# Side chains at the interface of a RecX minibinder

The target is the regulatory protein RecX from Bacillota.

Target sequence: MSIEKCKSAALRYVSLRLRSQGQVEDYLIRKEFDREEIELVLSFLREYRYVDDQYYCISYYKEGCRKGRGLRRIEQELERRKVPRSVIRETLDEFLSDENPDYQDIRDDLLTEKERALKIARKMAENHVSEGRRTDKNFMAKVGRRLISLGYGSDIIYGVIGILMKEYPMTRD

Starting minibinder: MSEEKKERRRRLIEEAERELRRVEELKKKTGKASDELIDAALYLLFLAIFPNEEIGEPPSPEEKEEIDEIFERIARLMS

Folding the sequences together gives this model.
Amino acid sequence: MSIEKCKSAALRYVSLRLRSQGQVEDYLIRKEFDREEIELVLSFLREYRYVDDQYYCISYYKEGCRKGRGLRRIEQELERRKVPRSVIRETLDEFLSDENPDYQDIRDDLLTEKERALKIARKMAENHVSEGRRTDKNFMAKVGRRLISLGYGSDIIYGVIGILMKEYPMTRD
Amino acid sequence: MSEEKKERRRRLIEEAERELRRVEELKKKTGKASDELIDAALYLLFLAIFPNEEIGEPPSPEEKEEIDEIFERIARLMS
Repeated sequence: MSIEKCKSAALRYVSLRLRSQGQVEDYLIRKEFDREEIELVLSFLREYRYVDDQYYCISYYKEGCRKGRGLRRIEQELERRKVPRSVIRETLDEFLSDENPDYQDIRDDLLTEKERALKIARKMAENHVSEGRRTDKNFMAKVGRRLISLGYGSDIIYGVIGILMKEYPMTRD
Repeated sequence: MSEEKKERRRRLIEEAERELRRVEELKKKTGKASDELIDAALYLLFLAIFPNEEIGEPPSPEEKEEIDEIFERIARLMS
């Protein structure tokens, strides 16, 4: 009920793990605090940097790319975590335009997304051929399905499949 | 691209969409979409994009939207 109870709940919630502002807002709504109290507490959290959606976005991209997730999946996950799409776009623009050394790994990951997908596809093809199997259209469909499951977008997948077809010409049926 | 090639690509995209609708209907009834049926839809889509096993003329903006929509539907089936 009181502003102090709302502030204490919010501070406890952000201390447990990194949270987006939208996650904190949804939490405080579920705890049934008044809207005016929530807005004051969110303003406090922003001012003292207990929440920072751009920092959240940066951290999330670093982890997602490290785990091999495609950019489409990372973006969808951020939206589910209540990060505004405008913040996501601004963050991506900053990665590509900012010379900050802390962004170098992320910049490299963003610029190498197609190469990462291609590496996966090439490994599948090498394994397939080593088993004495033909690289036919059904195999290419399986590669496409794997890349979709990992969260790569259609543009990446088309490019990768095109390259793979040149490297492993399809056999006649 | 010639009108004959555009029409063939159009028909293959439409066939991929029909196959995808079949998979979506089966998932509604059974709760699952088989990998084989998903692969069949992807196979048809790749025939539309790469008809001679080479990188051909890129899709038009309209074709790209349709192809991207089909990919998104497949991704939803797999989630």

Every structure and effect on binding described here is a prediction model's presumably reasonable guess, and none has been measured.

## Helix 2 and the loop after it

What does D35→R/F46→K/I55→T do to the starting binder? The modelled interaction gets much weaker, and the variant has no reliable placement. Originally, D35 forms a salt bridge with the target's R145, F46 nestles among its M140, A141, G144 and I161, and I55 touches its G162. Facing one arginine with another and putting lysine in a nonpolar patch are both plausible causes, though this round cannot separate them.

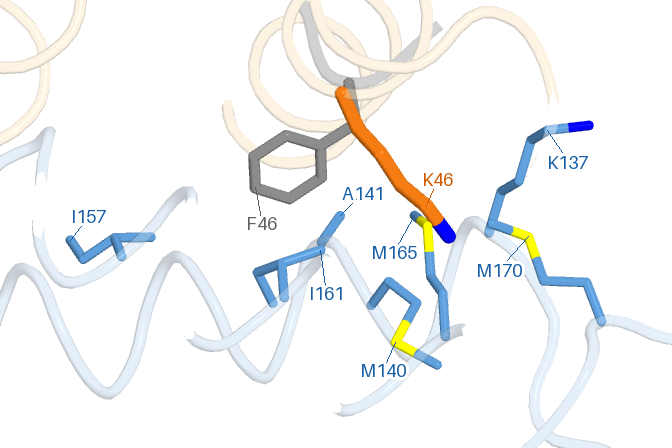
F46→K near the target's M140, A141 and I161, with the variant laid onto the earlier pose, the old side chain gray, the new one orange and target residues blue. Here and below, any dashes link polar atoms that lie close in one sampled model; the text goes by what most predictions agree on, which may be fewer bonds.

How does L47→I/E53→F fare against the same design? It is expected to hurt. In the loop, F53 reaches the target's M165 and M170, more than glutamate managed. However, I47 gives up the leucine's contact with the target's K137, and the binder's I67 and F71 both leave the target's Y158. The added nonpolar contact apparently does not repay these losses.

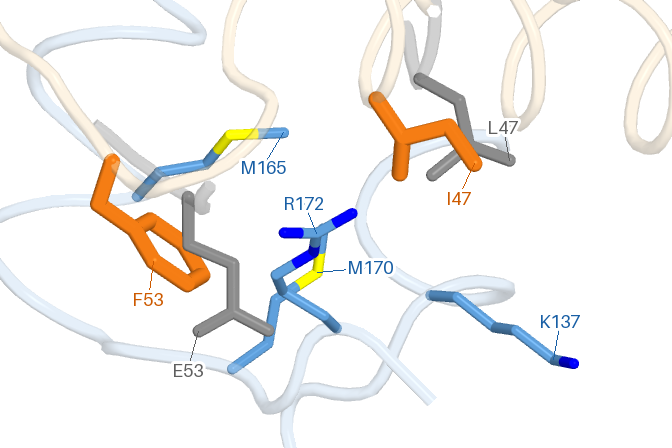
L47→I/E53→F beside the target's K137, M165 and M170.

What follows from K28→R/I49→M? The pair is predicted to be beneficial and is carried forward. Position 28, in helix 1, stays off the target, while M49 lies against the target's Y158 as isoleucine did. The binder's K64 takes over from I67 in touching that tyrosine. Flexible methionine may fit the ring better, but the contacts give no clear explanation, and neither change is tested alone.

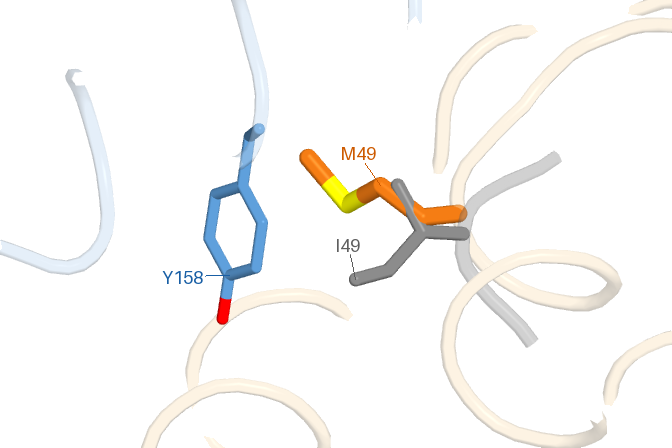
I49→M next to the target's Y158.

What happens when D39→E/L42→F lengthens two side chains on helix 2? By the model, the variant is far less likely to bind than the best design so far. E39 keeps the salt bridge to the target's R145. F42 still meets the target's A141 and I148, but trades R145 for G144, which the binder's F46 loses. The binder's F50 and K64 also shed contacts, suggesting that the larger ring crowds its neighbours, although E39 may contribute.

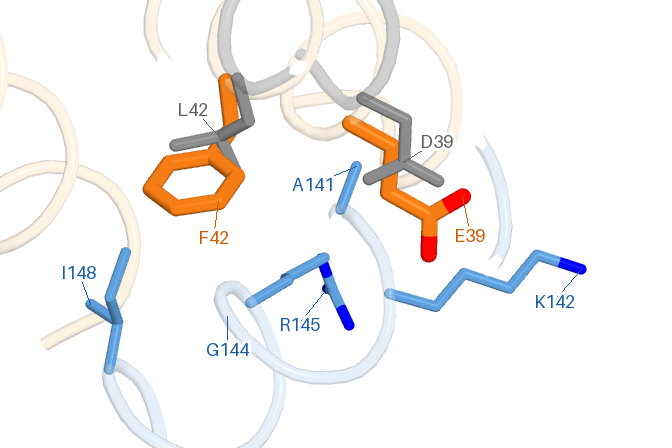
D39→E/L42→F with the target's A141, G144, R145 and I148.

## Around the target's R145 and Y158

Where does D35→W/D39→W/D68→V lead? It is expected to reduce affinity sharply, and the model finds no dependable arrangement. D35 and D39 had both paired with the target's R145, and D68, on helix 3, was hydrogen-bonded to the target's Y158. Bulky tryptophans cannot supply the negative charge, and valine's side chain cannot accept a hydrogen bond, so losing these polar links is a likely cause.

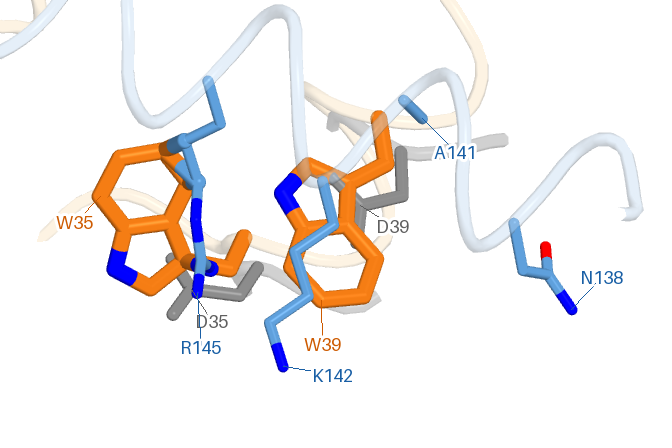
D35→W and D39→W near the target's A141, K142 and R145.

What is the effect of I38→W/I67→L? The prediction is that it is deleterious. W38 leans on the target's R145, which isoleucine only grazed, and L67 makes a hydrogen bond involving the backbone with the target's Y158. The binder's F46 and F71 also gain contacts, while K64 loses the tyrosine. These mostly favorable-looking shifts do not explain the result.

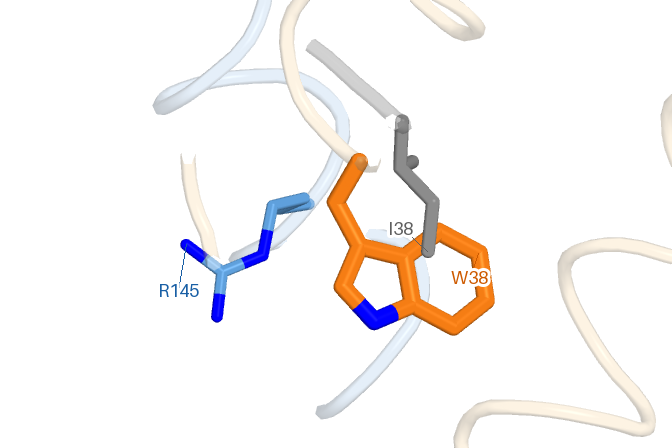
I38→W beside the target's R145.

## The rim of the interface

Does I55→A, in the binder's loop, make a difference? It is predicted to be neutral and is not kept. Neither side chain has a lasting contact with the target here, and although the binder's F50 slips off the target's I161, there is no evident cost. A large side chain seems dispensable at position 55 in this design.

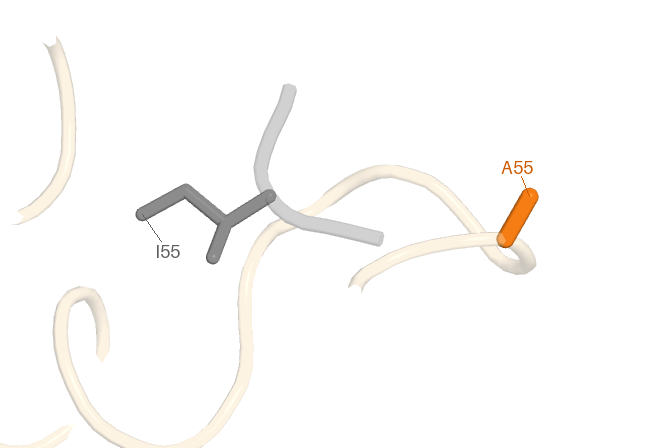
I55→A with the old binder laid onto the new pose and no target residue close enough to draw.

What about Y43→R on helix 2? The modelled interaction gets stronger, and the change joins the best design so far. Tyrosine rested against the target's K137. Arginine keeps that contact and extends to the target's N138, forming a hydrogen bond, while the binder's F46 picks up the target's Y158. Because this change comes alone, it earns the credit, probably by combining a long stem for packing with a polar tip.

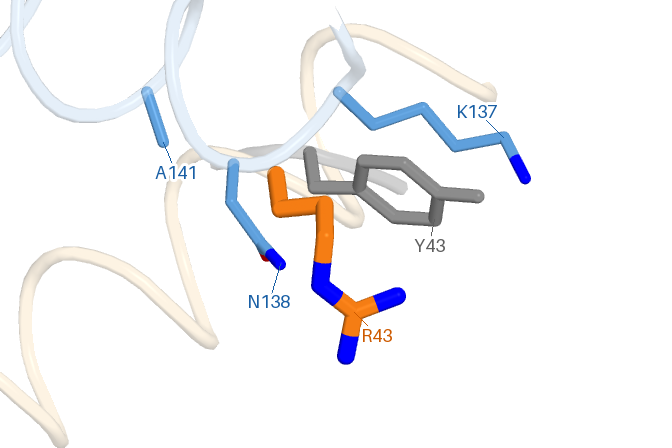
Y43→R with the target's K137, N138 and A141.

How does the binder respond to A75→V on helix 3? Predicted affinity stays about level, so alanine remains. Valine settles against the target's I148, where alanine only brushed I148 and R72. There appears to be room for a slightly larger nonpolar group, with little reward for supplying it.

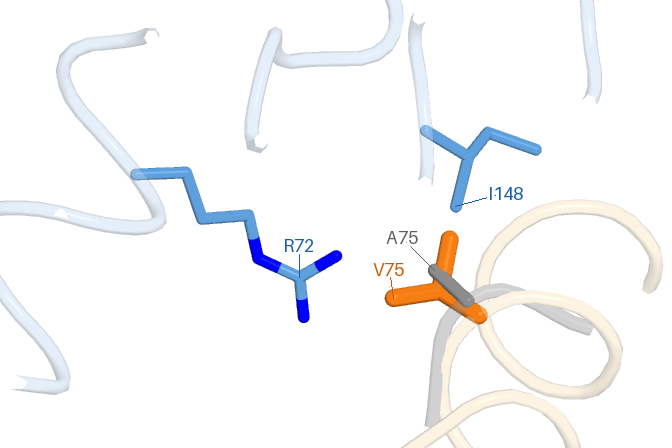
A75→V near the target's R72 and I148.

## The contact faces of helices 2 and 3

What comes of L42→V/L47→T/E72→K? These changes are expected to hurt considerably. Of the target residues leucine covered, V42 keeps A141 but loses R145 and I148, and T47 scarcely reaches the target's K137. The binder's K72 replaces a salt bridge to the target's R72 with a meeting of like charges, and F46, D68 and F71 all let go of the target's Y158. Both thinner packing and charge repulsion could be responsible.

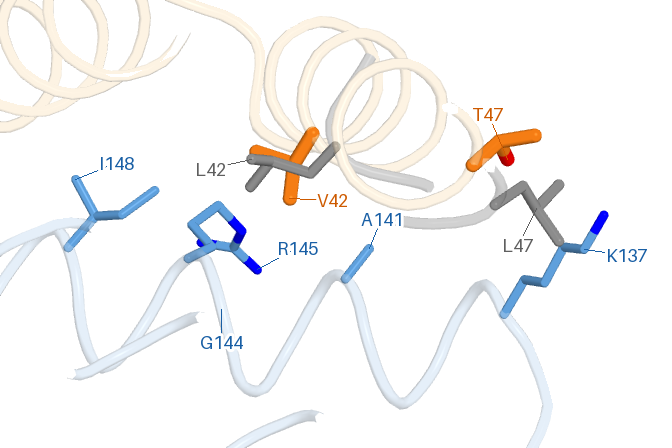
L42→V and L47→T with the target's K137, A141, R145 and I148.

How does I38→V/D68→G/F71→Y turn out? The model makes binding much less likely and cannot place the variant with confidence. Previously, I38 touched the target's R145, D68 hydrogen-bonded to its Y158, and F71 sat among its I148, S154, I157 and Y158. Glycine removes that bond and may loosen helix 3, while tyrosine may force a hydroxyl into a snug, largely nonpolar site. Their separate effects are unknown.

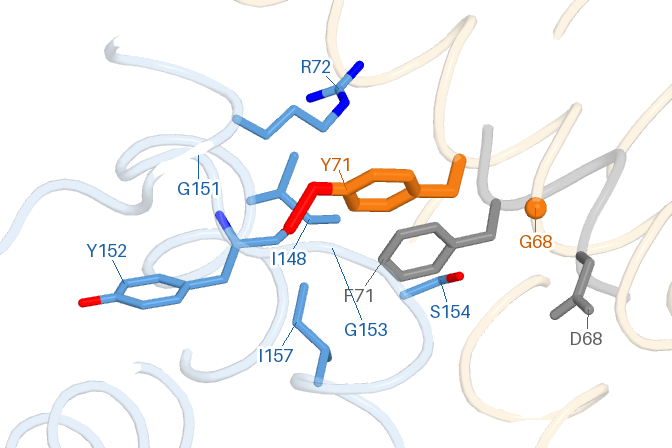
D68→G and F71→Y near the target's I148, S154 and I157.

What is the result of D35→E/F46→Y/L47→F? The set is predicted to be strongly deleterious, though each change looks mild. E35 retains the salt bridge to the target's R145, and F47 still touches its K137. Y46, however, loses the target's G144 and I161, and the binder's D68 no longer bonds to the target's Y158. As with lysine earlier, a polar group at position 46 may suit this patch poorly, though neither is tested alone.

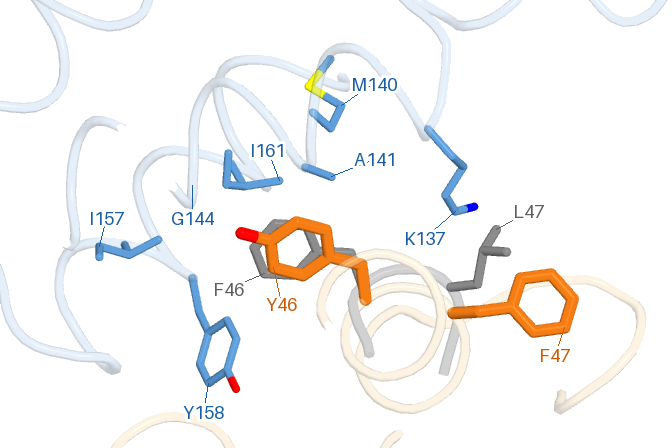
F46→Y and L47→F with the target's K137, M140, G144 and I161.

And I38→W/R43→M/D68→F? A large drop in affinity is expected. W38 stays against the target's R145, but M43 touches only K137, losing arginine's link to the target's N138. F68 lies against the target's S154 and Y158 without aspartate's hydrogen bond. The binder's E72 gains a bond to S154, yet K64 loses its salt bridge to the target's D155 and M78 leaves its S149. Trading polar links for nonpolar bulk seems a poor exchange here.

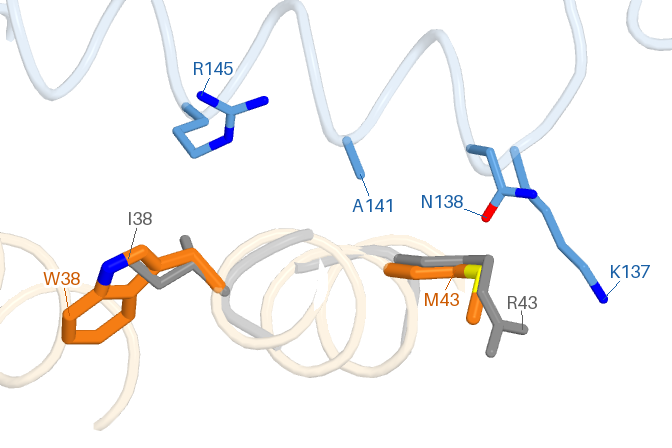
I38→W and R43→M beside the target's K137, N138 and R145.

What does the pairing D39→E/L47→F do? It weakens the modelled interaction. E39 preserves the salt bridge with the target's R145 and adds contact with its A141 and K142, while F47 meets its K137 as leucine did. The contacts do not account for the decline. Each change has appeared before in a variant that fared worse still, which hints that F42 and E35 or Y46 added to the damage in those rounds.

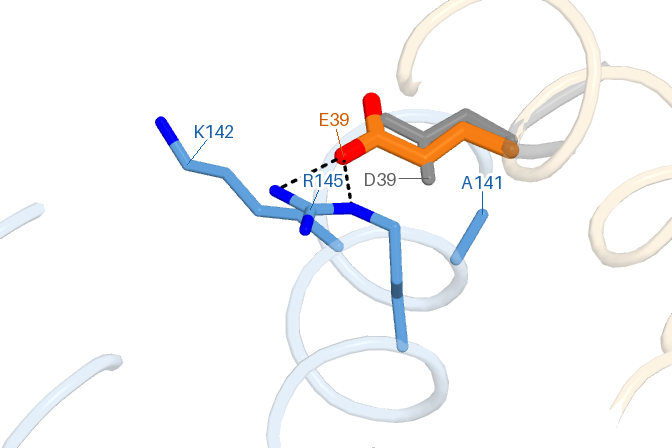
D39→E near the target's A141, K142 and R145.

## The loop and the flanking helices

How does E53→Q/E65→A/I67→M compare with the best design so far? It is expected to enhance affinity, and all three changes are retained. Q53 reaches the target's K137 and M170, where glutamate had no stable contact. A65 stays clear of the target, and M67, like isoleucine, only skims its Y158. The binder's L45 gains Y158 and I55 regains the target's G162, while F71 exchanges Y158 for G153. Neutral glutamine may help seat the loop, but the credit belongs to the set.

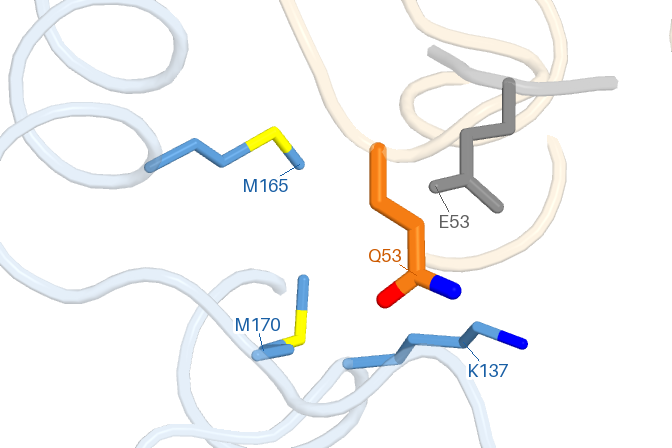
E53→Q with the target's K137, M165 and M170, the old binder laid onto the new pose.

What does N52→E do in the same loop? The model predicts essentially no change in binding, and asparagine stays. Neither residue holds on to the target, so the added charge presumably faces solvent.

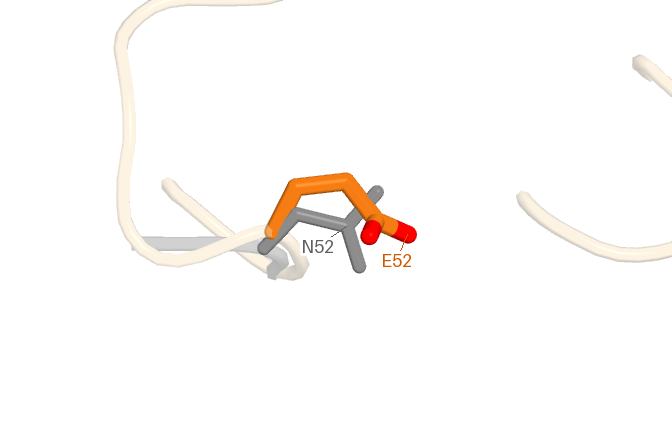
N52→E, with no target residue near enough to be drawn.

What happens with D35→N/L45→W/S79→A? The modelled interaction becomes far weaker. N35 still touches the target's R145 but lacks the charge for a salt bridge. W45 leaves the target's Y158 and only grazes its S154 and I157, while the binder's F46 shifts from the target's A141, G144 and I157 toward K137. Position 79 remains uninvolved. The lost charge and the displaced phenylalanine are both plausible causes.

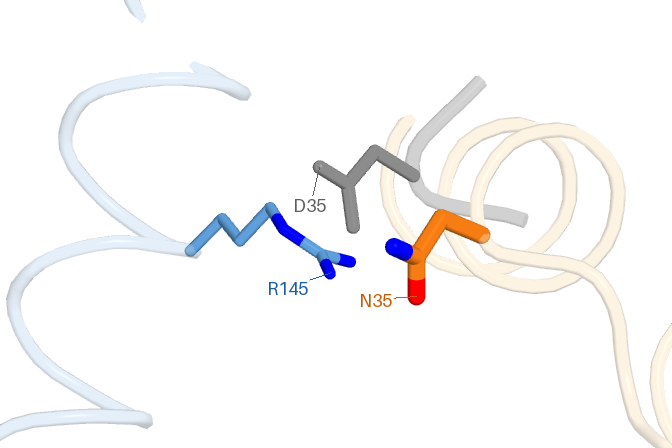
D35→N beside the target's R145.

## The assembled interface

The best design overall carries K28→R/Y43→R/I49→M/E53→Q/E65→A/I67→M. It is predicted to bind much more strongly than the starting design, with a confidently modelled interface.

Final minibinder: MSEEKKERRRRLIEEAERELRRVEELKRKTGKASDELIDAALRLLFLAMFPNQEIGEPPSPEEKAEMDEIFERIARLMS

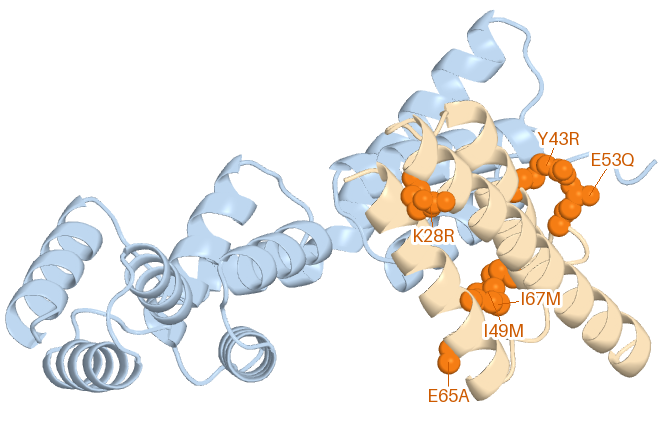
The whole final complex, with the target pale blue, the binder pale orange and side chains that differ from the start shown as orange spheres.

## What RecX wants from a binder

The predictions favor a closely fitted nonpolar core. The binder's L42 covers the target's A141, R145 and I148, and F46 fills the patch around its M140, G144 and I161. F71 sits by the target's I148 and I157, with F50 and M78 extending the surface. Leucine at 45 and methionine at 49 lie against the target's Y158.

Around this core, the model prefers matched charges: binder aspartates at 35 and 39 for the target's R145, glutamate at 72 for its R72, and lysine at 64 for its D155. The binder's D68 supplies a hydrogen bond, to the target's Y158 or S154 depending on the design. Near the target's K137, the favored binder residues are R43, L47 and Q53. R43 is the only gain isolated by a single change, although its bond to N138 is absent from the final model. Binder positions 52, 55 and 75 tolerate the substitutions tried singly.

The predictions argue against removing or reversing those charges, adding polar groups at 46 or 71, resizing L42, replacing L47, and putting tryptophan at 35, 38, 39 or 45. These cautions come from combined changes, so each is an inference. In these models, extra contact alone is a poor guide, and the favored designs refine the rim while preserving the core and its salt bridges.